Nanobody design against a phage tail fiber assembly protein

The binder, a nanobody, covers a surface of the phage tail fiber assembly protein where helices meet a long loop at the end of the modelled chain. Nothing here has been made or tested in a laboratory, so all structures and effects on binding are predictions.

Target: MKDAEAEKLFRIREAEGTKNSLMQVAGEHIAPLQDAADLEIATEEETSLLEAWKKYRVLLNRVDTSTAPDIEWPIIPAL

Starting nanobody: QVQLVESGGGLVQAGGSLRLSCAVSGRSFRYLSVGWFRQAPGKEREFVAGISGVGGRIYVADSAKGRFTISRDNAKNSVYLQMDSLKPEDTALYYCAAVNRPLNEGSLSEEDFDYWGQGTQVTVSS

The two are predicted to dock like this:
């Protein structure tokens, strides 16, 4: 009777956890690249990578977890 | 530029065990989600088991639940499928597949994976 509602909430919580984990991954990649850019010593490669990870984080933040399990996750950059 | 190479297939008697390996090259393994699919003659390719790159969530098809175990070894850039209690119905060409995003229960179809190996044959005799 309440199985469908509980399942939906579980999948939403699961998606939220995934989104939070990926947000942390993006932040860890961005931080040292941003430091290099702030100090004006970033290489062209580092600048490109910073842009890619920032774009990824913007797209990831927009993911609507309430549509679980039908979520289209953005592709992880720089792999 | 992700390359997947399966190994470990072969002939085994019903009730037996095999361990399939999927070696990943291209230095992209850390966040890569990997799945195993199989295709028996005359049938469509079907999902068997998968492991997400981020979070390590594991998914196993009902037909394999309790018999097959998927694992990953980041030091060896490899994913393994341990197959126990094999049945003749498990006879198929087994493929590993990969994608650079998380898996979820709504996205375990072959269309959801971008990189594919060439397959390794598993034959289970009665």
């Amino acid at each position: 009777m309440k199985d469908a509602e509980a399942e939906k909430l579980f999948r939403i919580r699961e998606a939220e956890g995934t989104k939070n984990s990926l947000m942390q991954v993006a932040g860890e990649h961005i931080a040292p690249l941003q430091d290099a850019a702030d100090l004006e010593i970033a290489t062209e490669e580092e600048t490109s990578l910073l842009e890619a990870w920032k774009k990824y984080r913007v797209l990831l933040n927009r993911v609507d977890t309430s549509t679980a399990p039908d979520i289209e996750w953005p592709i992880i950059p720089a792999l | 530029q992700v390359q997947l190479v399966e190994s470990g297939g072969g002939l085994v008697q019903a009730g037996g065990s095999l361990r399939l390996s999927c070696a990943v090259s291209g230095r992209s393994f850390r966040y890569l989600s990997v799945g195993w699919f199989r295709q028996a003659p005359g049938k469509e390719r079907e999902f068997v088991a998968g492991i997400s790159g981020v979070g390590g969530r594991i998914y196993v098809a009902d037909s394999a639940k309790g018999r097959f175990t998927i694992s990953r070894d980041n030091a060896k850039n490899s994913v393994y499928l341990q197959m126990d209690s094999l049945k003749p119905e498990d006879t198929a060409l087994y493929y590993c597949a990969a994608v650079n995003r998380p898996l979820n229960e709504g996205s375990l179809s072959e269309e959801d994976f971008d990189y594919w190996g060439q397959g390794t044959q598993v034959t289970v005799s009665s």

Residues are numbered sequentially along each chain, without an antibody numbering scheme. Every change is in the binder's CDR loops, and each variant is compared with its parent, the best design so far.

1. What happens with Y31D in CDR1 and G106L in CDR3? The calculation strongly disfavors the pair and finds no reliable pose. In the parent, Y31 lies against the target's V25, I76 and L79 and hydrogen-bonds to its H29, while G106 only grazes target P69. A short, charged aspartate probably suits that greasy patch poorly, though the added leucine may also matter.

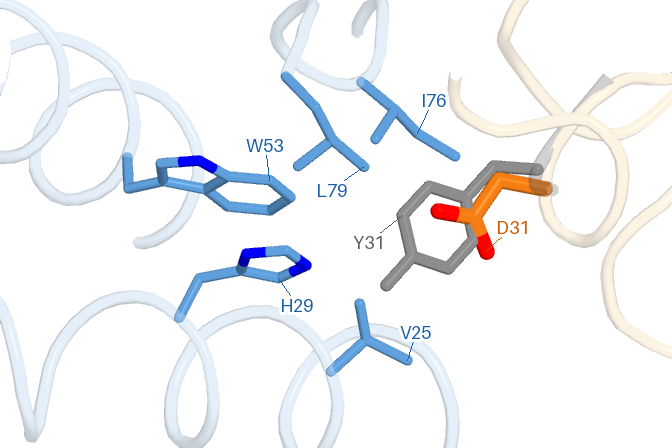
Y31D near target V25, H29, W53, I76 and L79, with the old side chain in gray, the new one in orange and target residues in blue. Only one of the repeated predictions is pictured each time, with dashes for its possible hydrogen bonds; the description keeps to bonds found in a majority of the models.

2. How does Y31F fare alongside V99F in CDR3? This variant ranks far lower, with no dependable placement on the target. Phenylalanine keeps the ring of Y31 but lacks its hydroxyl, the likely link to target H29. V99 only brushes target I75, and a bulky ring there could distort CDR3, so either change may be responsible.

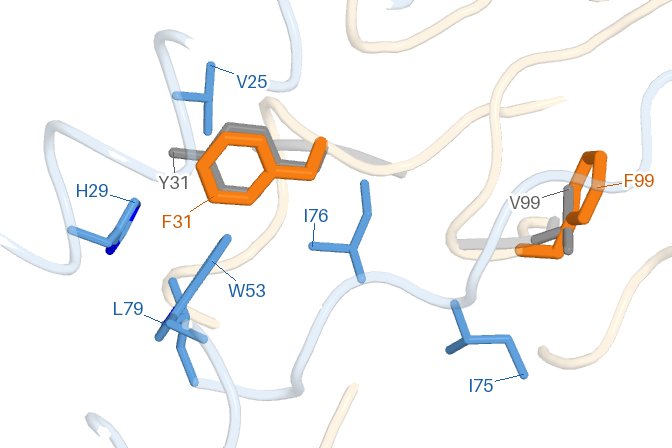
Y31F and V99F near target V25, H29, I75 and I76.

3. What about V54L in CDR2 with R101K in CDR3? Predicted affinity is about the same, and the parent stays. The longer L54 reaches target S21 as well as L22. K101 still rests on target I75 but gives up arginine's packing and backbone hydrogen bond with target W73, and binder Y31 slips off target L79. Gains and losses may cancel.

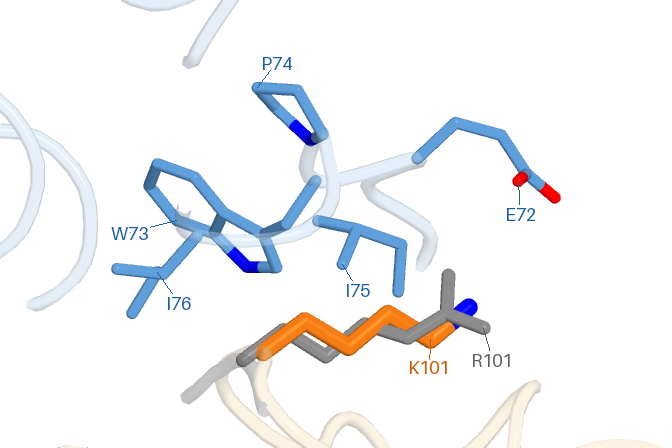
R101K beside target W73, P74 and I75.

4. Where do G55P in CDR2 and N100Q in CDR3 lead? The variant ranks far higher and becomes the parent. G55 had no lasting contact, whereas P55 sits against target T18 and may stiffen its loop. Q100 keeps the backbone-to-backbone hydrogen bond with target I76, and its longer side chain adds packing against I75 and I76. Binder Y31, V54 and R57 also gain contacts with target W53, S21 and T18, respectively. The fit appears closer overall, but neither change can claim it alone.

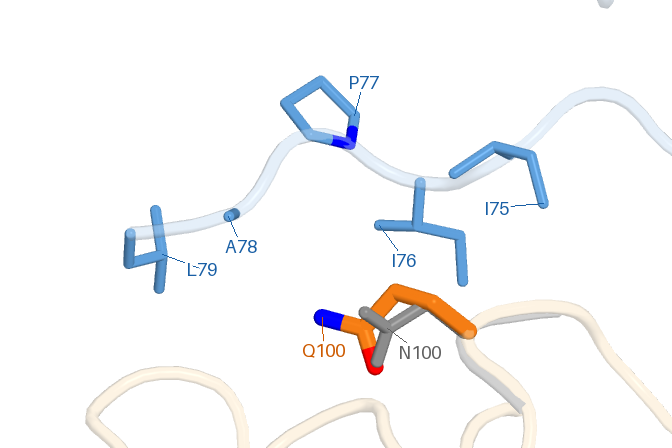
N100Q beside target I75, I76 and P77.

5. What follows from Y31H with N104H in CDR3? Together they are predicted to weaken binding greatly. H31 preserves the hydrogen bond to target H29, but the smaller ring no longer packs against H29 or L79. H104 touches target P69 without asparagine's hydrogen bond to that backbone. Keeping a polar link to H29 is apparently not enough to offset these losses.

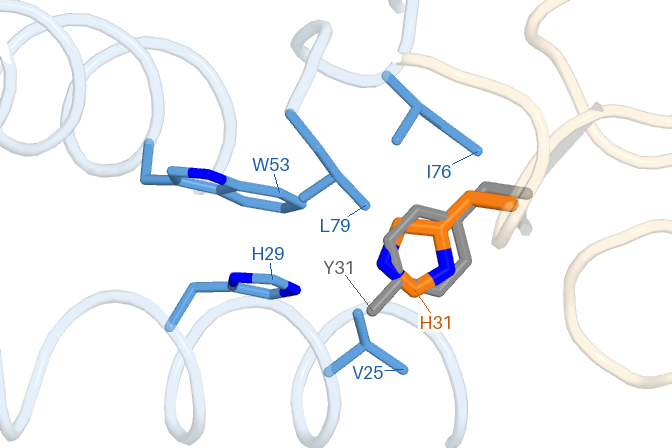
Y31H among target V25, H29, W53, I76 and L79.

6. How is binding affected by Y31K and V54P? Predicted affinity is much lower, and the pose becomes uncertain. Lysine puts a flexible, charged chain where a flat ring met the target's V25, W53 and I76. Proline replaces a valine that lay against target S21 and L22, and next to binder P55 it may overconstrain CDR2.

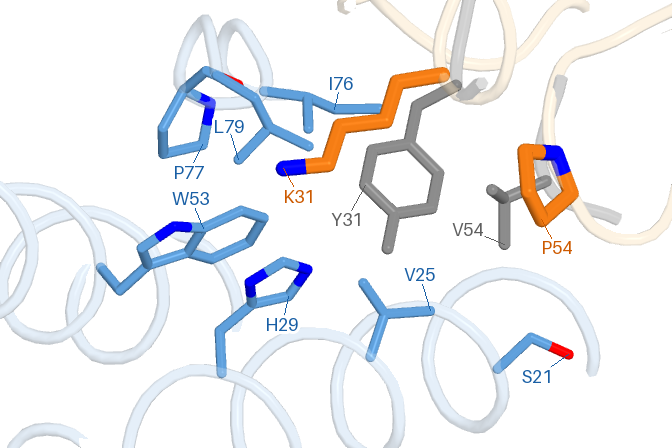
Y31K and V54P laid onto the earlier design's pose, near target S21, V25, H29 and W53.

7. And Y31R with R57P in CDR2? These rank far below the parent, and no trustworthy pose emerges. Arginine brings charge to the largely nonpolar patch around binder position 31. R57 had a salt bridge with target E14 and hydrogen bonds to the E14 backbone and T18, which a proline side chain cannot supply.

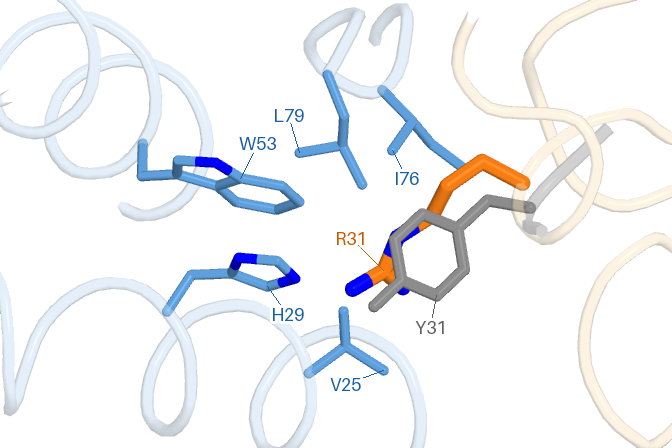
Y31R laid onto the earlier design's pose, near target V25, H29, W53 and I76.

8. What comes of Q100N together with E105P in CDR3? The calculation has no clear preference, so the parent is kept. N100 retains the backbone bond to target I76 but loses glutamine's packing. P105 still touches target R11, without glutamate's salt bridge. Binder R57 also loses its salt bridge to target E14, while Y59 and N104 gain hydrogen bonds to target E14 and I71, respectively. Neither Q100 nor the charge at 105 seems indispensable, although these gains may hide a cost.

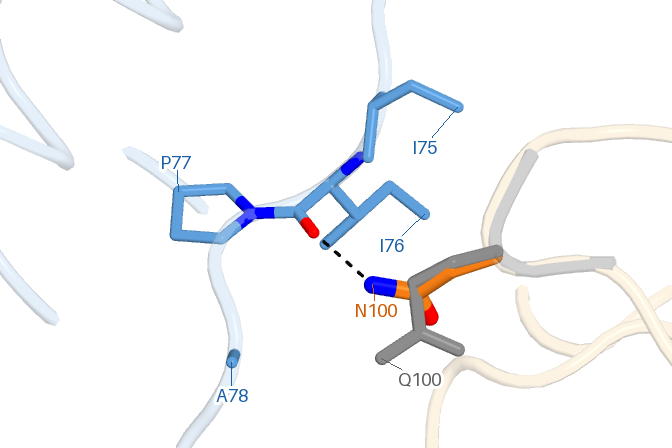
Q100N beside target I75, I76 and P77.

9. What is the effect of Y31L and V54G? They are expected to hurt substantially. L31 still meets target V25 and I76 but loses H29, W53 and L79, suggesting that hydrophobicity alone does not replace tyrosine. G54 has no side chain to cover target S21 and L22. Binder Q100 loses its packing on the target loop as well.

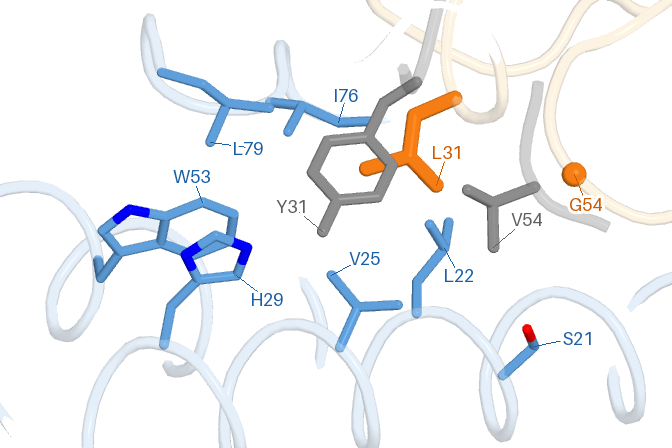
Y31L and V54G near target S21, L22, V25 and I76.

10. How do R101L and P102L, neighbors in CDR3, perform? The variant is heavily disfavored by the calculation, which cannot settle on a pose. R101 lay along target W73 and I75, and P102 nestled among target T18, L22 and W73. Leucine is nonpolar too, but it probably reproduces neither arginine's reach nor proline's hold on the backbone.

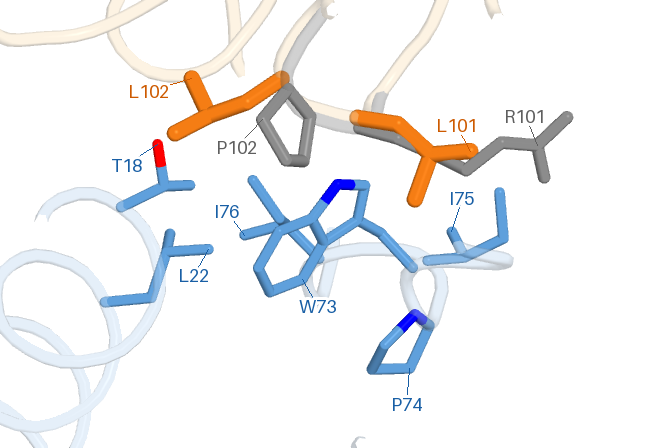
R101L and P102L laid onto the earlier design's pose, near target T18, L22, W73 and I75.

11. What if Y31D is combined with R101L? Predicted affinity falls sharply, and the binder has no convincing position. The pair removes both the ring that met target V25 and W53 and the long chain along target W73 and I75. Each change has appeared before with another partner, but their separate costs remain unknown.

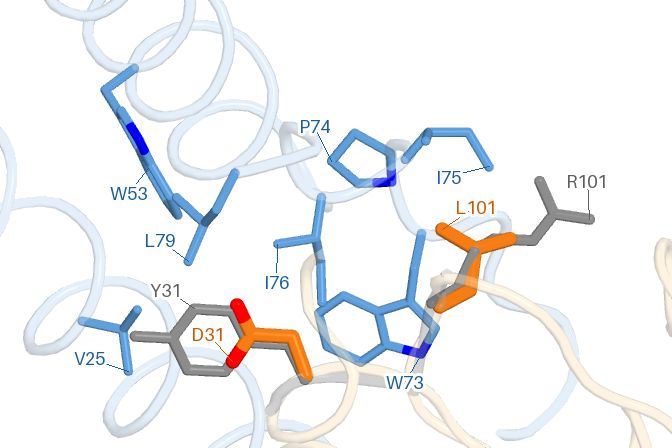
Y31D and R101L laid onto the earlier design's pose, near target V25, W53, W73 and I75.

12. How do S28F in CDR1 and N104E compare with the parent? They rank lower. F28 packs against target A78 and L79, which serine only skimmed. E104 trades the hydrogen bond to the backbone of target P69 for packing and a hydrogen bond with target W73, and binder Q100 stops packing against target I76. The contacts do not clearly explain the decline, though a charged glutamate cannot donate to a backbone carbonyl as asparagine can.

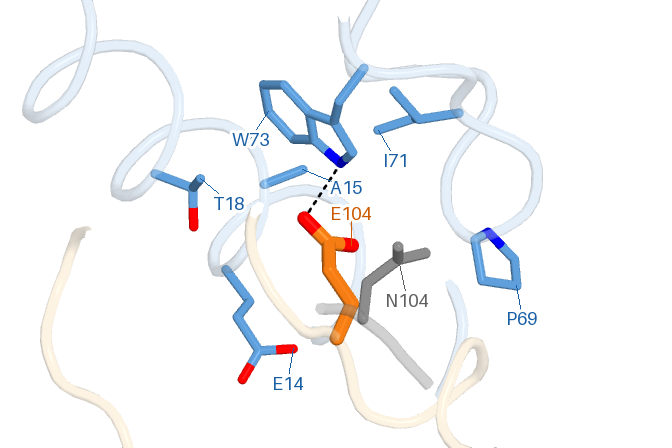
N104E near target P69, I71 and W73.

13. What results from Y59F in CDR2 with R101N? The pair is predicted to weaken binding severely, leaving the pose in doubt. Y59 makes only slight contact with target E14, so the shortening at 101 is the likelier cause, though it is not isolated. Asparagine probably cannot stretch along target W73 and I75, whereas the longer lysine of variant 3 still reached I75.

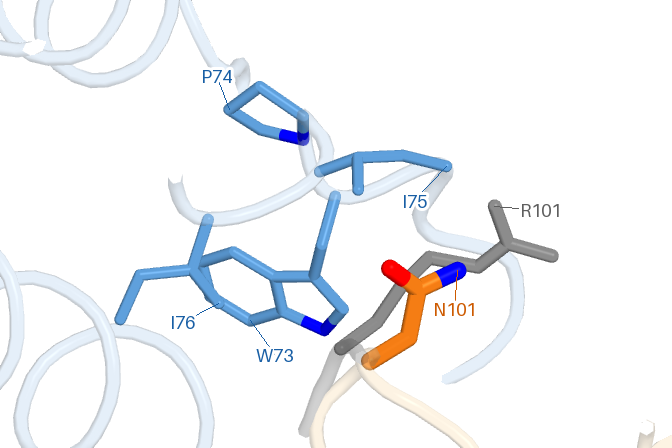
R101N beside target W73, P74 and I75.

14. What do S52T in CDR2 and E105Y do? Predicted affinity is higher, and this variant becomes the parent. Neither serine nor threonine at 52 makes lasting target contact. Y105 packs against target R11 without the former salt bridge, and an aromatic ring can pair well with arginine's flat, charged tip. Binder N104 gains packing with target P69 and a hydrogen bond to the I71 backbone, while R57 loses its salt bridge to target E14. The ring is a plausible contributor, but T52 could act indirectly.

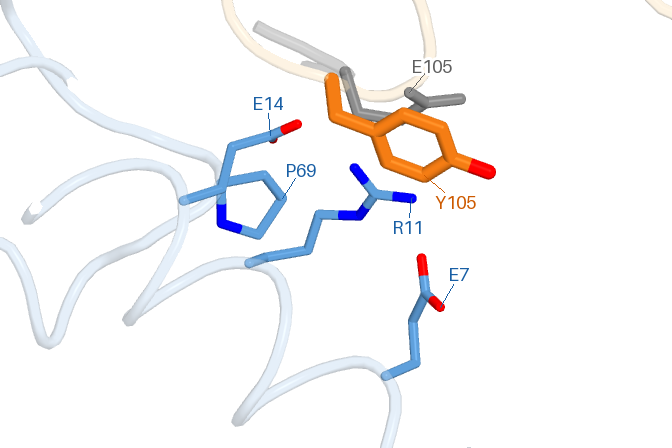
E105Y near target E7, R11 and E14.

15. How does the design respond to R57N and N104H? It is disfavored by the calculation. N57 keeps the hydrogen bond to target T18 but no longer contacts E14. H104 rests against target R11, A68 and P69, giving up asparagine's hydrogen bonds to W73 and the backbone of P69 and I71. The new packing seems a poor exchange for those polar contacts.

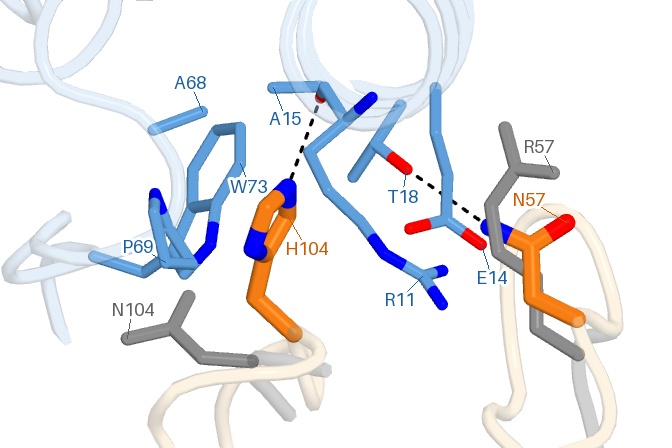
N104H and R57N near target R11, E14, T18, P69 and W73.

16. What about R27K in CDR1 with Y59P? This variant ranks much lower. K27 touches target A78 just as arginine did. P59 loses tyrosine's hydrogen bond to target E14, and binder P55 and Q100 lose packing with target T18 and I75, respectively. Proline may disturb the strand that supports CDR2, making it the more likely cause.

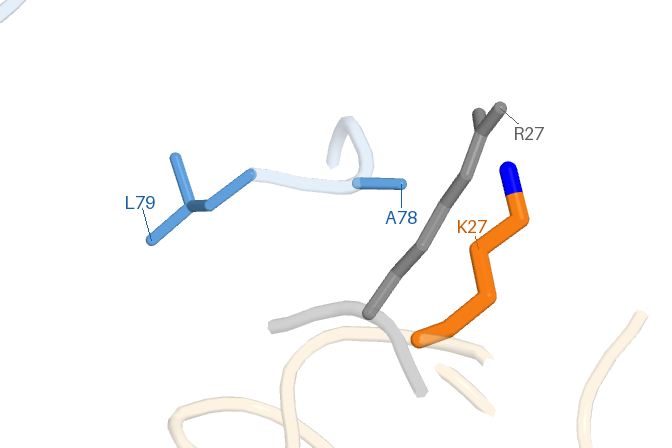
R27K beside target A78 and L79.

The best design is variant 14, which carries S52T, G55P, N100Q and E105Y. It ranks far higher than the start, and its interface is predicted with confidence.

Final nanobody: QVQLVESGGGLVQAGGSLRLSCAVSGRSFRYLSVGWFRQAPGKEREFVAGITGVPGRIYVADSAKGRFTISRDNAKNSVYLQMDSLKPEDTALYYCAAVQRPLNYGSLSEEDFDYWGQGTQVTVSS

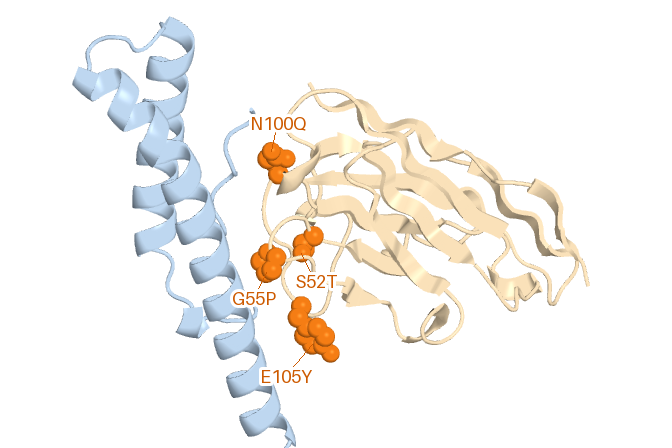
The whole final complex, with the target in pale blue, the binder in pale orange and side chains that differ from the start as orange spheres.

Since changes always came in pairs, advice on single positions is an inference. The predictions favor tyrosine at binder position 31, covering target V25, W53 and I76 while hydrogen-bonding to H29. In CDR3 they favor a backbone bond from position 100 to target I76, a long side chain at 101 along target W73 and I75, and proline at 102 among target T18, L22 and W73. Asparagine at 104 suits the target's loop backbone, and tyrosine at 105 suits its R11. In CDR2, the favored design has compact nonpolar residues at 54 and 55 against the target helix, with R57 and Y59 hydrogen-bonding to target E14.

The calculation disfavors every variant that replaces Y31 or N104, shortens position 101 to leucine or asparagine, or puts proline at 54, 57 or 59. Overall it favors close packing and well-placed hydrogen bonds on this surface, and the best design does without the salt bridges of the start.